Engineer: This site on a DUF2267 domain-containing protein from Alphaproteobacteria mixes greasy helical surfaces with charged side chains. How does a 64-residue minibinder cover the former while accommodating the latter?

The target: MSEEVVTSEISADLDQVVGLMQQHGIRRIPLSRPVGLVTFDDLVVDSSLSLETLRGIVTAQLEVEAPHKPAGMLHPSAGMTAQSRTRALMRAKARAEATYGRMLQAMADATGLERNSAERALLIACCMLCRRLAPGEAQHLIAQLPSLLQQQLDQCADGPDRAVSTEAIEDKLSRSLGLAPESASEILRAICRVIAENVSEGQIQEVRGQLPDEMKALFPITA

The starting binder: SRRARRLVESLRRRLGPEVIDFLFLEASPETRVAFVRRVFPEISEDEAEDVADEVERAARERYQ

Predicted starting complex, target first:
């Protein structure tokens, strides 16, 4: 299914949306994210938007993220707040991308999947594992993962869903990625190993405590 | 490469260095390459990958 198709059916005219983004920045436009998202990637590849229009959208977003001037100040502190805020946000984005990128590379190396497929596999497995857990435990596990992965998992702490099993996860991976059952099993175990490398041993012990015996094998005790 | 660095500088000059940094850190890797080819339609995909990698590398150094 395509997010662009749903967006075109329920959202404002593209010119109106672009105009709102230029005035208010990307994050302040109330597009229905669950129904039909206009992503930043969609805008960047849309050949109907001129480069000048795209520059304006990004410039507006950078201004939204800059520190706001108090209403009573006519002169901002000399560049410190706006440029320092922009640099801080860009450093945070760069660090978040690097941290998540290292995890995805470890996933690709461990599974043999190409990078995008490795990410999809990671998301499927993490979300279903989180749904097997009580919501508080899922939230604790998610909090130890890279921030960009946390954003993808924000609706996965809605368990406990007792239908989640090792086989259910393997079936979902197999269907979603076109994998043979043996490959899905190997990939799931590789995913769990990478997850365990990214969270504390105490967190893994707590996760194991909530899993049925057949799923504890996904996180074997190795020491 | 020297040509990739020249194209990066041209990209930054046309759209502004902060705009380019934000765009490349926010967009997916595939979109970064597609954007480079949109701006420089005559270059190959391999060269566009080199340009996109150089923008990303420089941005990460600048904001680390």
């Amino acid at each position: 299914m395509s997010e662009e198709v749903v967006t075109s059916e329920i959202s404002a005219d593209l010119d109106q949306v672009v105009g709102l983004m230029q005035q208010h920045g990307i994050r302040r436009i109330p597009l229905s994210r669950p129904v039909g998202l206009v992503t930043f990637d969609d805008l960047v590849v849309d050949s109907s938007l001129s480069l000048e229009t795209l520059r304006g959208i990004v410039t507006a977003q950078l201004e939204v993220e800059a520190p706001h001037k108090p209403a009573g100040m006519l002169h901002p502190s000399a560049g410190m707040t706006a440029q320092s805020r922009t640099r801080a946000l860009m450093r945070a984005k760069a660090r978040a991308e690097a941290t998540y990128g290292r995890m995805l590379q470890a996933m690709a190396d461990a599974t043999g999947l190409e990078r995008n497929s490795a990410e999809r596999a990671l998301l499927i497995a993490c979300c279903m594992l989180c749904r097997r857990l009580a919501p508080g435990e899922a939230q604790h596990l998610i909090a130890q993962l890279p921030s960009l992965l946390q954003q993808q998992l924000d609706q996965c702490a809605d368990g406990p869903d007792r239908a989640v099993s090792t086989e259910a996860i393997e079936d979902k991976l197999s269907r979603s990625l076109g994998l043979a059952p043996e490959s899905a099993s190997e990939i799931l175990r590789a995913i769990c190993r990478v997850i365990a490398e990214n969270v504390s041993e105490g967190q893994i012990q707590e996760v194991r405590g909530q899993l049925p015996d057949e799923m504890k094998a996904l996180f074997p005790i190795t020491a | 490469s020297r040509r990739a660095r020249r194209l990066v500088e041209s990209l930054r000059r046309r759209l502004g260095p902060e705009v380019i940094d934000f765009l490349f850190l926010e967009a997916s890797p595939e979109t970064r390459v597609a954007f480079v080819r949109r701006v420089f339609p005559e270059i190959s995909e391999d060269e566009a990958e080199d340009v996109a990698d150089e923008v990303e590398r420089a941005a990460r150094e600048r904001y680390q």

Analyst: Every structure and binding effect here is inferred by computation, not observed. Each candidate modifies the working design, the best one so far.

Engineer: Any binding benefit from L15F, E26S and R62G together?

Analyst: None, they're a predicted liability. In the starting binder, Leu15 touches target Leu51, Glu26 forms a salt bridge with target Lys93, and Arg62 has no steady partner. Losing the bridge may hurt, but the candidate can't be placed reliably, and no mutation is isolated.

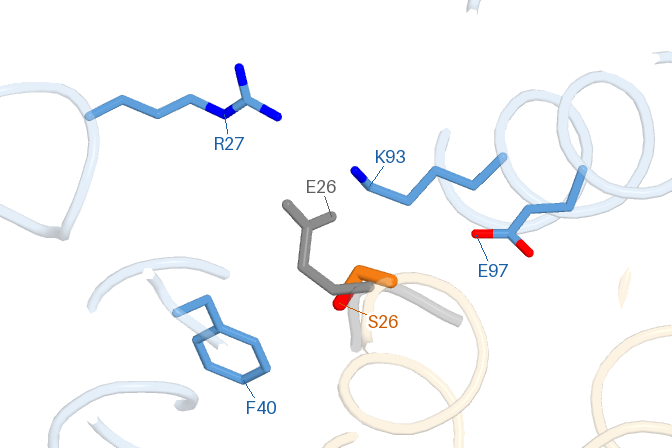
E26S overlaid on the earlier pose near target Phe40 and Lys93, with the old side chain gray, the new orange and the target's residues blue. Only one of the repeated predictions is pictured each time, with dashes for its possible hydrogen bonds; the text goes by what most predictions agree on, which may be fewer bonds.

Engineer: Any binding penalty from V19N, A27P and T31R?

Analyst: Yes, a predicted penalty. The binder's Val19 rests against target Arg55 and Val58, Ala27 grazes target Phe40, and Thr31 hydrogen-bonds to target Asp41. The new arrangement is uncertain, but asparagine may be too polar or arginine too long.

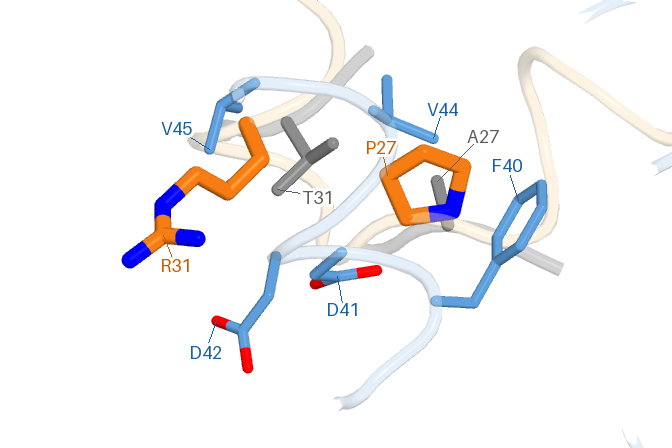
T31R and A27P overlaid on the earlier pose near target Phe40, Asp41 and Val44.

Engineer: Is R32I expected to improve on the working design?

Analyst: No, it's a predicted step backward. Binder Arg32 only brushes target Glu97, and the isoleucine version has no dependable placement. Lost charge attraction is possible, though so faint a contact explains little.

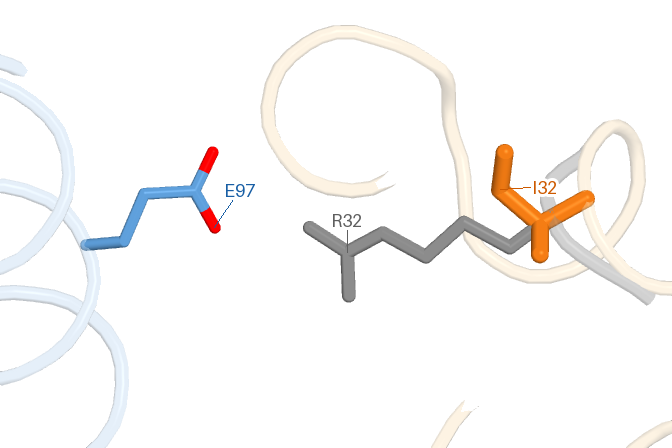
R32I overlaid on the earlier pose near target Glu97.

Engineer: Claim: F35V makes a better binder. Agree or disagree?

Analyst: Agree, it's predicted to bind better, and it's kept. Binder Phe35 touches target Val44, Leu51 and Leu54, whereas valine reaches only Val44. Elsewhere, binder Phe22, Leu23 and Leu25 gain contacts, while Leu15 and Leu23 lose some. The helices may settle differently, but the contacts don't clearly explain the gain.

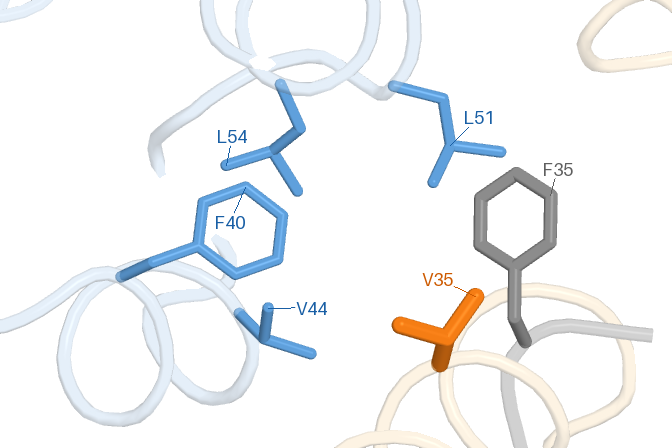
F35V near target Val44, Leu51 and Leu54.

Engineer: Any benefit from L15F with P29L?

Analyst: Yes, a predicted benefit, and both carry forward. Binder Leu15 offers just a backbone hydrogen bond to target Arg55, while phenylalanine lies against target Leu51, Arg55 and Val58. Binder position 29 trades target Glu119 for Asn116. Broader nonpolar coverage plausibly helps, though either mutation could be responsible.

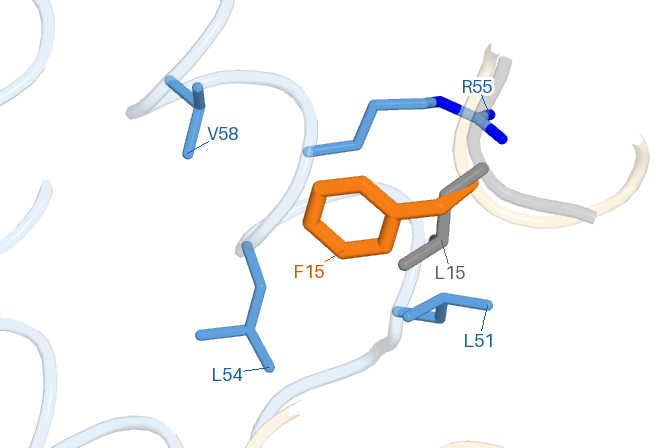
L15F near target Leu51, Arg55 and Val58.

Engineer: Any penalty from E18Y, L25W and E26L?

Analyst: Yes, a large predicted one. Binder Glu18 touches target Leu62 and Thr86, binder Leu25 meets target Lys93 and Ala94, and binder Glu26 pairs with target Arg27 and Lys93. No trustworthy pose emerges. Leucine can't keep those salt bridges, and the rings may crowd the interface.

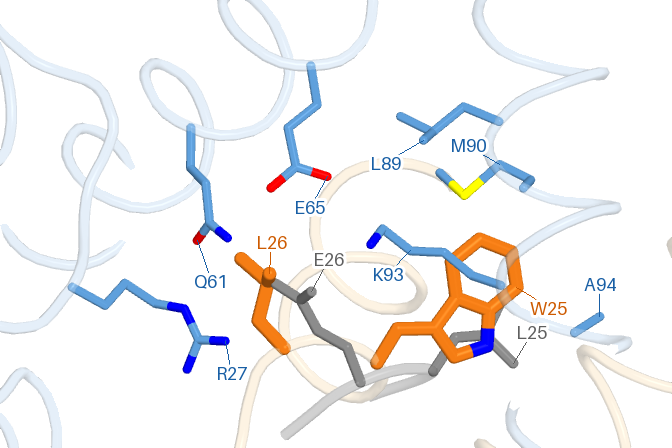
E26L and L25W overlaid on the earlier pose near target Arg27, Lys93 and Ala94.

Engineer: Is F22R with L23F an improvement?

Analyst: No, a long step backward in predicted binding. Binder Phe22 nestles among target Val58, Leu62, Leu89 and Met90, with binder Leu23 against target Phe40 and Val58. The new contacts are unresolved, but burying a charge there is probably costly, and a neighboring ring may not fit.

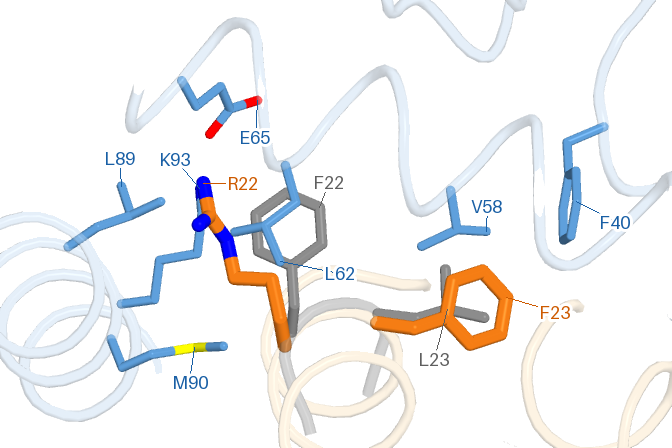
F22R and L23F overlaid on the earlier pose near target Phe40, Val58, Leu62 and Met90.

Engineer: Claim: E26Q, E30S and A34Y together strengthen binding. Agree?

Analyst: Agree, modelled binding improves, and all three stay. Binder Gln26 gives up the salt bridges but hydrogen-bonds to target Lys93, and removes a negative charge beside target Glu65. Binder Ser30 removes another beside target Asp41 and gains a backbone hydrogen bond to target Glu119. Binder Tyr34 touches target Val44, as alanine does. Reduced repulsion may help, but the credit can't be divided.

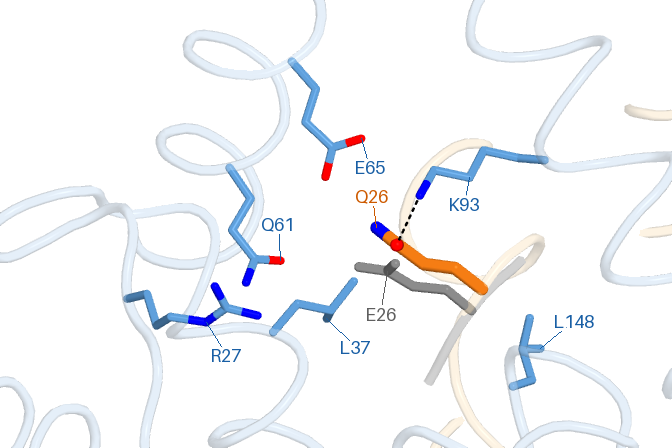
E26Q near target Arg27, Glu65 and Lys93.

Engineer: Any benefit from Q26K?

Analyst: None, it's a severe predicted liability. Binder Gln26 hydrogen-bonds to target Lys93, and lysine can't accept such a bond. The pose becomes uncertain, but repulsion from target Lys93 and Arg27 is a reasonable inference.

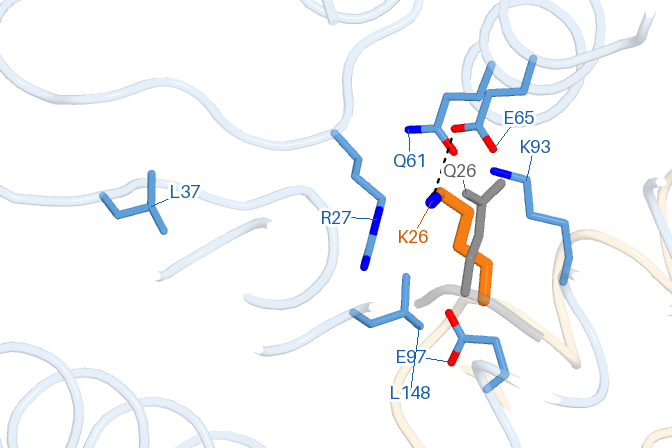
Q26K near target Arg27, Glu65 and Lys93.

Engineer: Any penalty from V19L and D21W?

Analyst: Yes, a heavy computed penalty. Binder Val19 fits against target Val58 and Thr59, and binder Asp21 against target Met90. Both replacements are larger, so crowding is possible, though there's no reliable structure to show it.

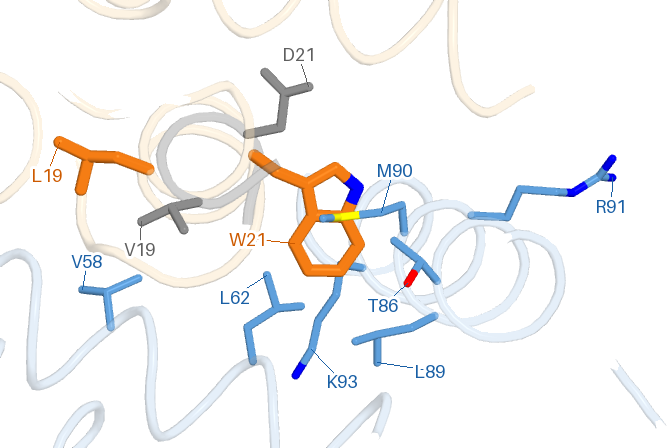
V19L and D21W overlaid on the earlier pose near target Val58, Leu62 and Met90.

Engineer: Does R38H improve on the working design?

Analyst: No, it's predicted to be far worse. Binder Arg38 hydrogen-bonds to the backbone of target Leu49, whereas histidine simply leans on target Leu51. It's probably too short to reach that loop. Contacts with target Thr86, Glu97 and Leu104 also drop away.

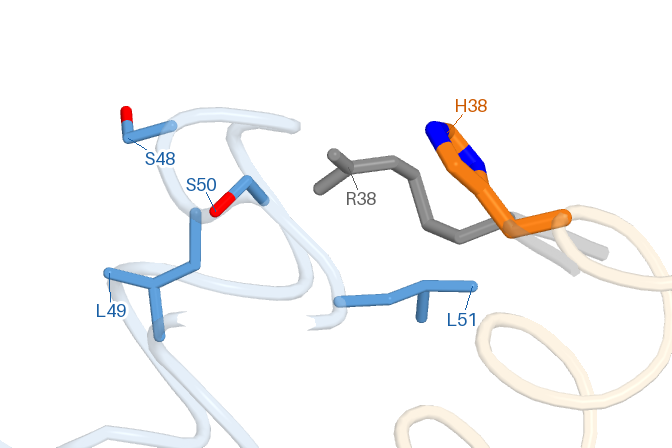
R38H near target Leu49, Ser50 and Leu51.

Engineer: Claim: R12Q with V35F binds better. Agree or disagree?

Analyst: Agree, as a prediction, and both join the working design. Binder position 12 has no steady contact either way. Binder Val35 now touches only target Leu54; phenylalanine adds target Val44, while binder Phe15 regains target Leu51 and binder Tyr34 gains target Val45. This reverses the favorable F35V, so the altered neighbors may now suit the ring, or R12Q may contribute indirectly.

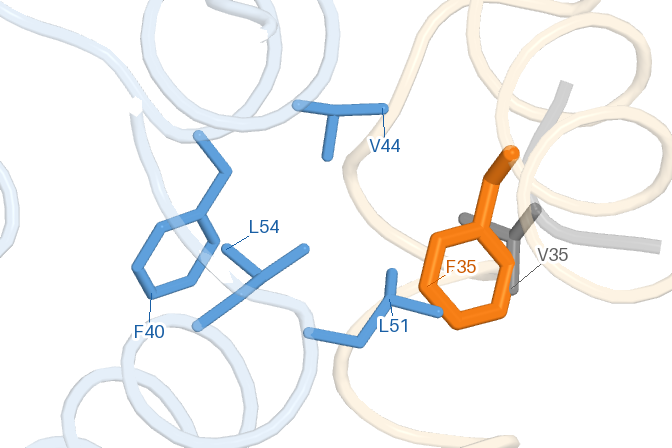
V35F near target Val44, Leu51 and Leu54.

Engineer: Any benefit from L29P, S30E and R32F?

Analyst: None, they're a major predicted liability. Binder Leu29 lies against target Leu104, Arg115 and Asn116, binder Ser30 hydrogen-bonds to target Glu119, and binder Arg32 forms a salt bridge with target Glu97. In the candidate the pose shifts: proline meets target Ala82, and the other two lack steady partners. Losing that whole patch probably explains the drop.

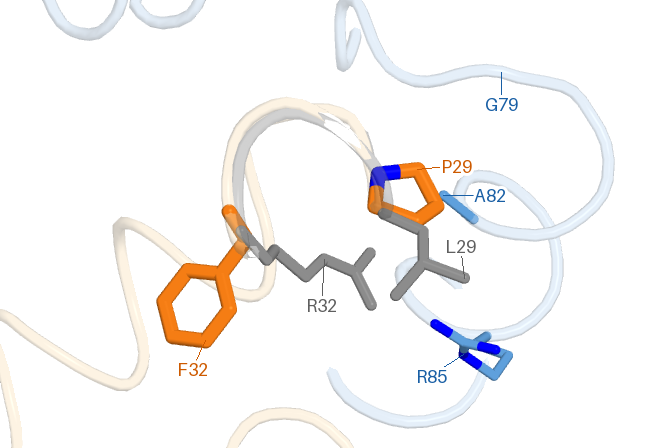
L29P and R32F near target Gly79, Ala82 and Arg85, with the old binder overlaid on the new pose.

Engineer: Any penalty from F15Y and V19N?

Analyst: Yes, a steep predicted penalty. Binder Phe15 covers target Leu51 and Arg55, and binder Val19 covers target Val58 and Thr59. The candidate has no convincing placement. Both mutations bring polar groups to a largely greasy surface, where shedding water may go unrewarded.

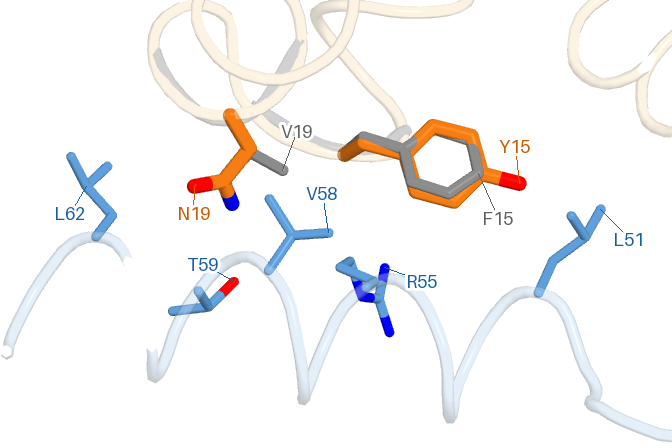
V19N and F15Y overlaid on the earlier pose near target Leu51, Arg55 and Val58.

Engineer: Is Q64P an improvement?

Analyst: No, predicted binding is roughly equal, so glutamine stays. The binder's terminal Gln64 has no steady partner, and proline only skims target Arg91. Binder Tyr63 picks up target Arg87 without evident benefit.

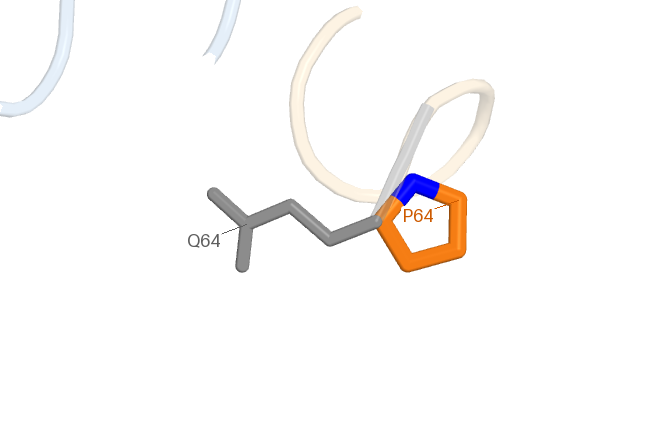
Q64P, with no target residue close enough to draw.

Engineer: Claim: L25A with S28I makes a better binder. Agree?

Analyst: Disagree, it's expected to bind far worse. Binder Leu25 rests on target Lys93, Ala94 and Glu97, and binder Ser28 hydrogen-bonds to target Asp41 through both backbone and side chain. The new pose is doubtful, but alanine offers less surface and isoleucine lacks the hydroxyl, so either could hurt.

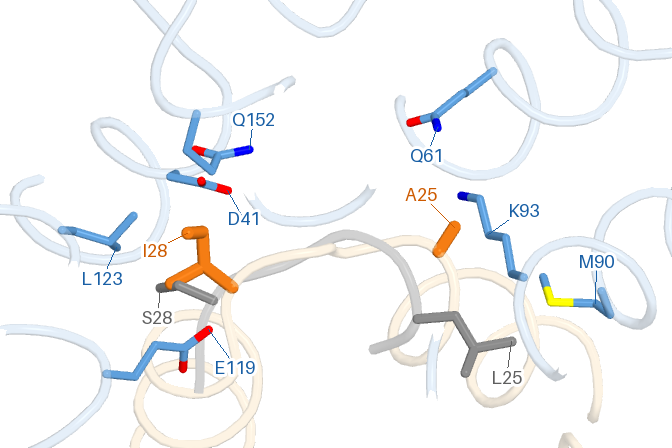
S28I and L25A with target Asp41, Met90 and Lys93.

Engineer: Which design comes out best overall?

Analyst: The one carrying R12Q, L15F, E26Q, P29L, E30S and A34Y, with binder Phe35 restored. It's predicted to bind far better than the start, with a confidently modelled interface.

Its sequence: SRRARRLVESLQRRFGPEVIDFLFLQASLSTRVYFVRRVFPEISEDEAEDVADEVERAARERYQ

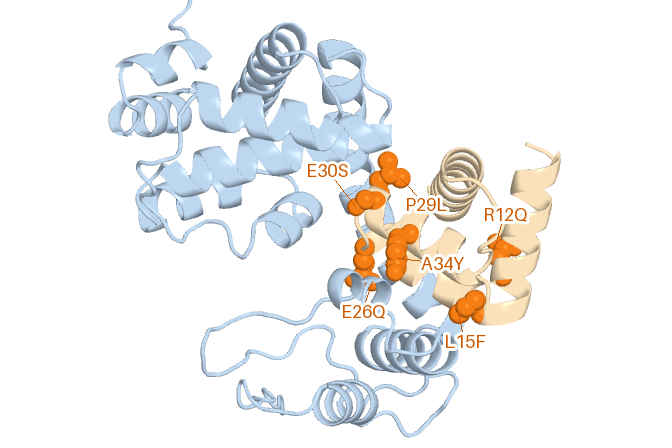
The final complex, with the target pale blue, the binder pale orange and side chains that differ from the start as orange spheres.

Engineer: So what does this target want from a binder?

Analyst: The predictions favor a nonpolar center. Binder Phe15, Val19, Phe22 and Leu23 cover target Phe40, Leu51, Val58, Leu62 and Met90, flanked by binder Leu25, Leu29 and Tyr34. Binder position 35 takes valine or phenylalanine, apparently depending on context.

Around that center, they favor matched polar partners: binder Gln26 for target Lys93, small hydroxyls at binder positions 28 and 31 for target Asp41, binder Ser30 for target Glu119, and arginines at binder positions 32 and 38 for target Glu97 and the Leu49 backbone.

The clearest things to avoid in the binder are lysine at 26, isoleucine at 32 and histidine at 38. Grouped mutations also argue, less directly, against polar groups or indiscriminate bulk in the center, and against acids placed beside the target's own.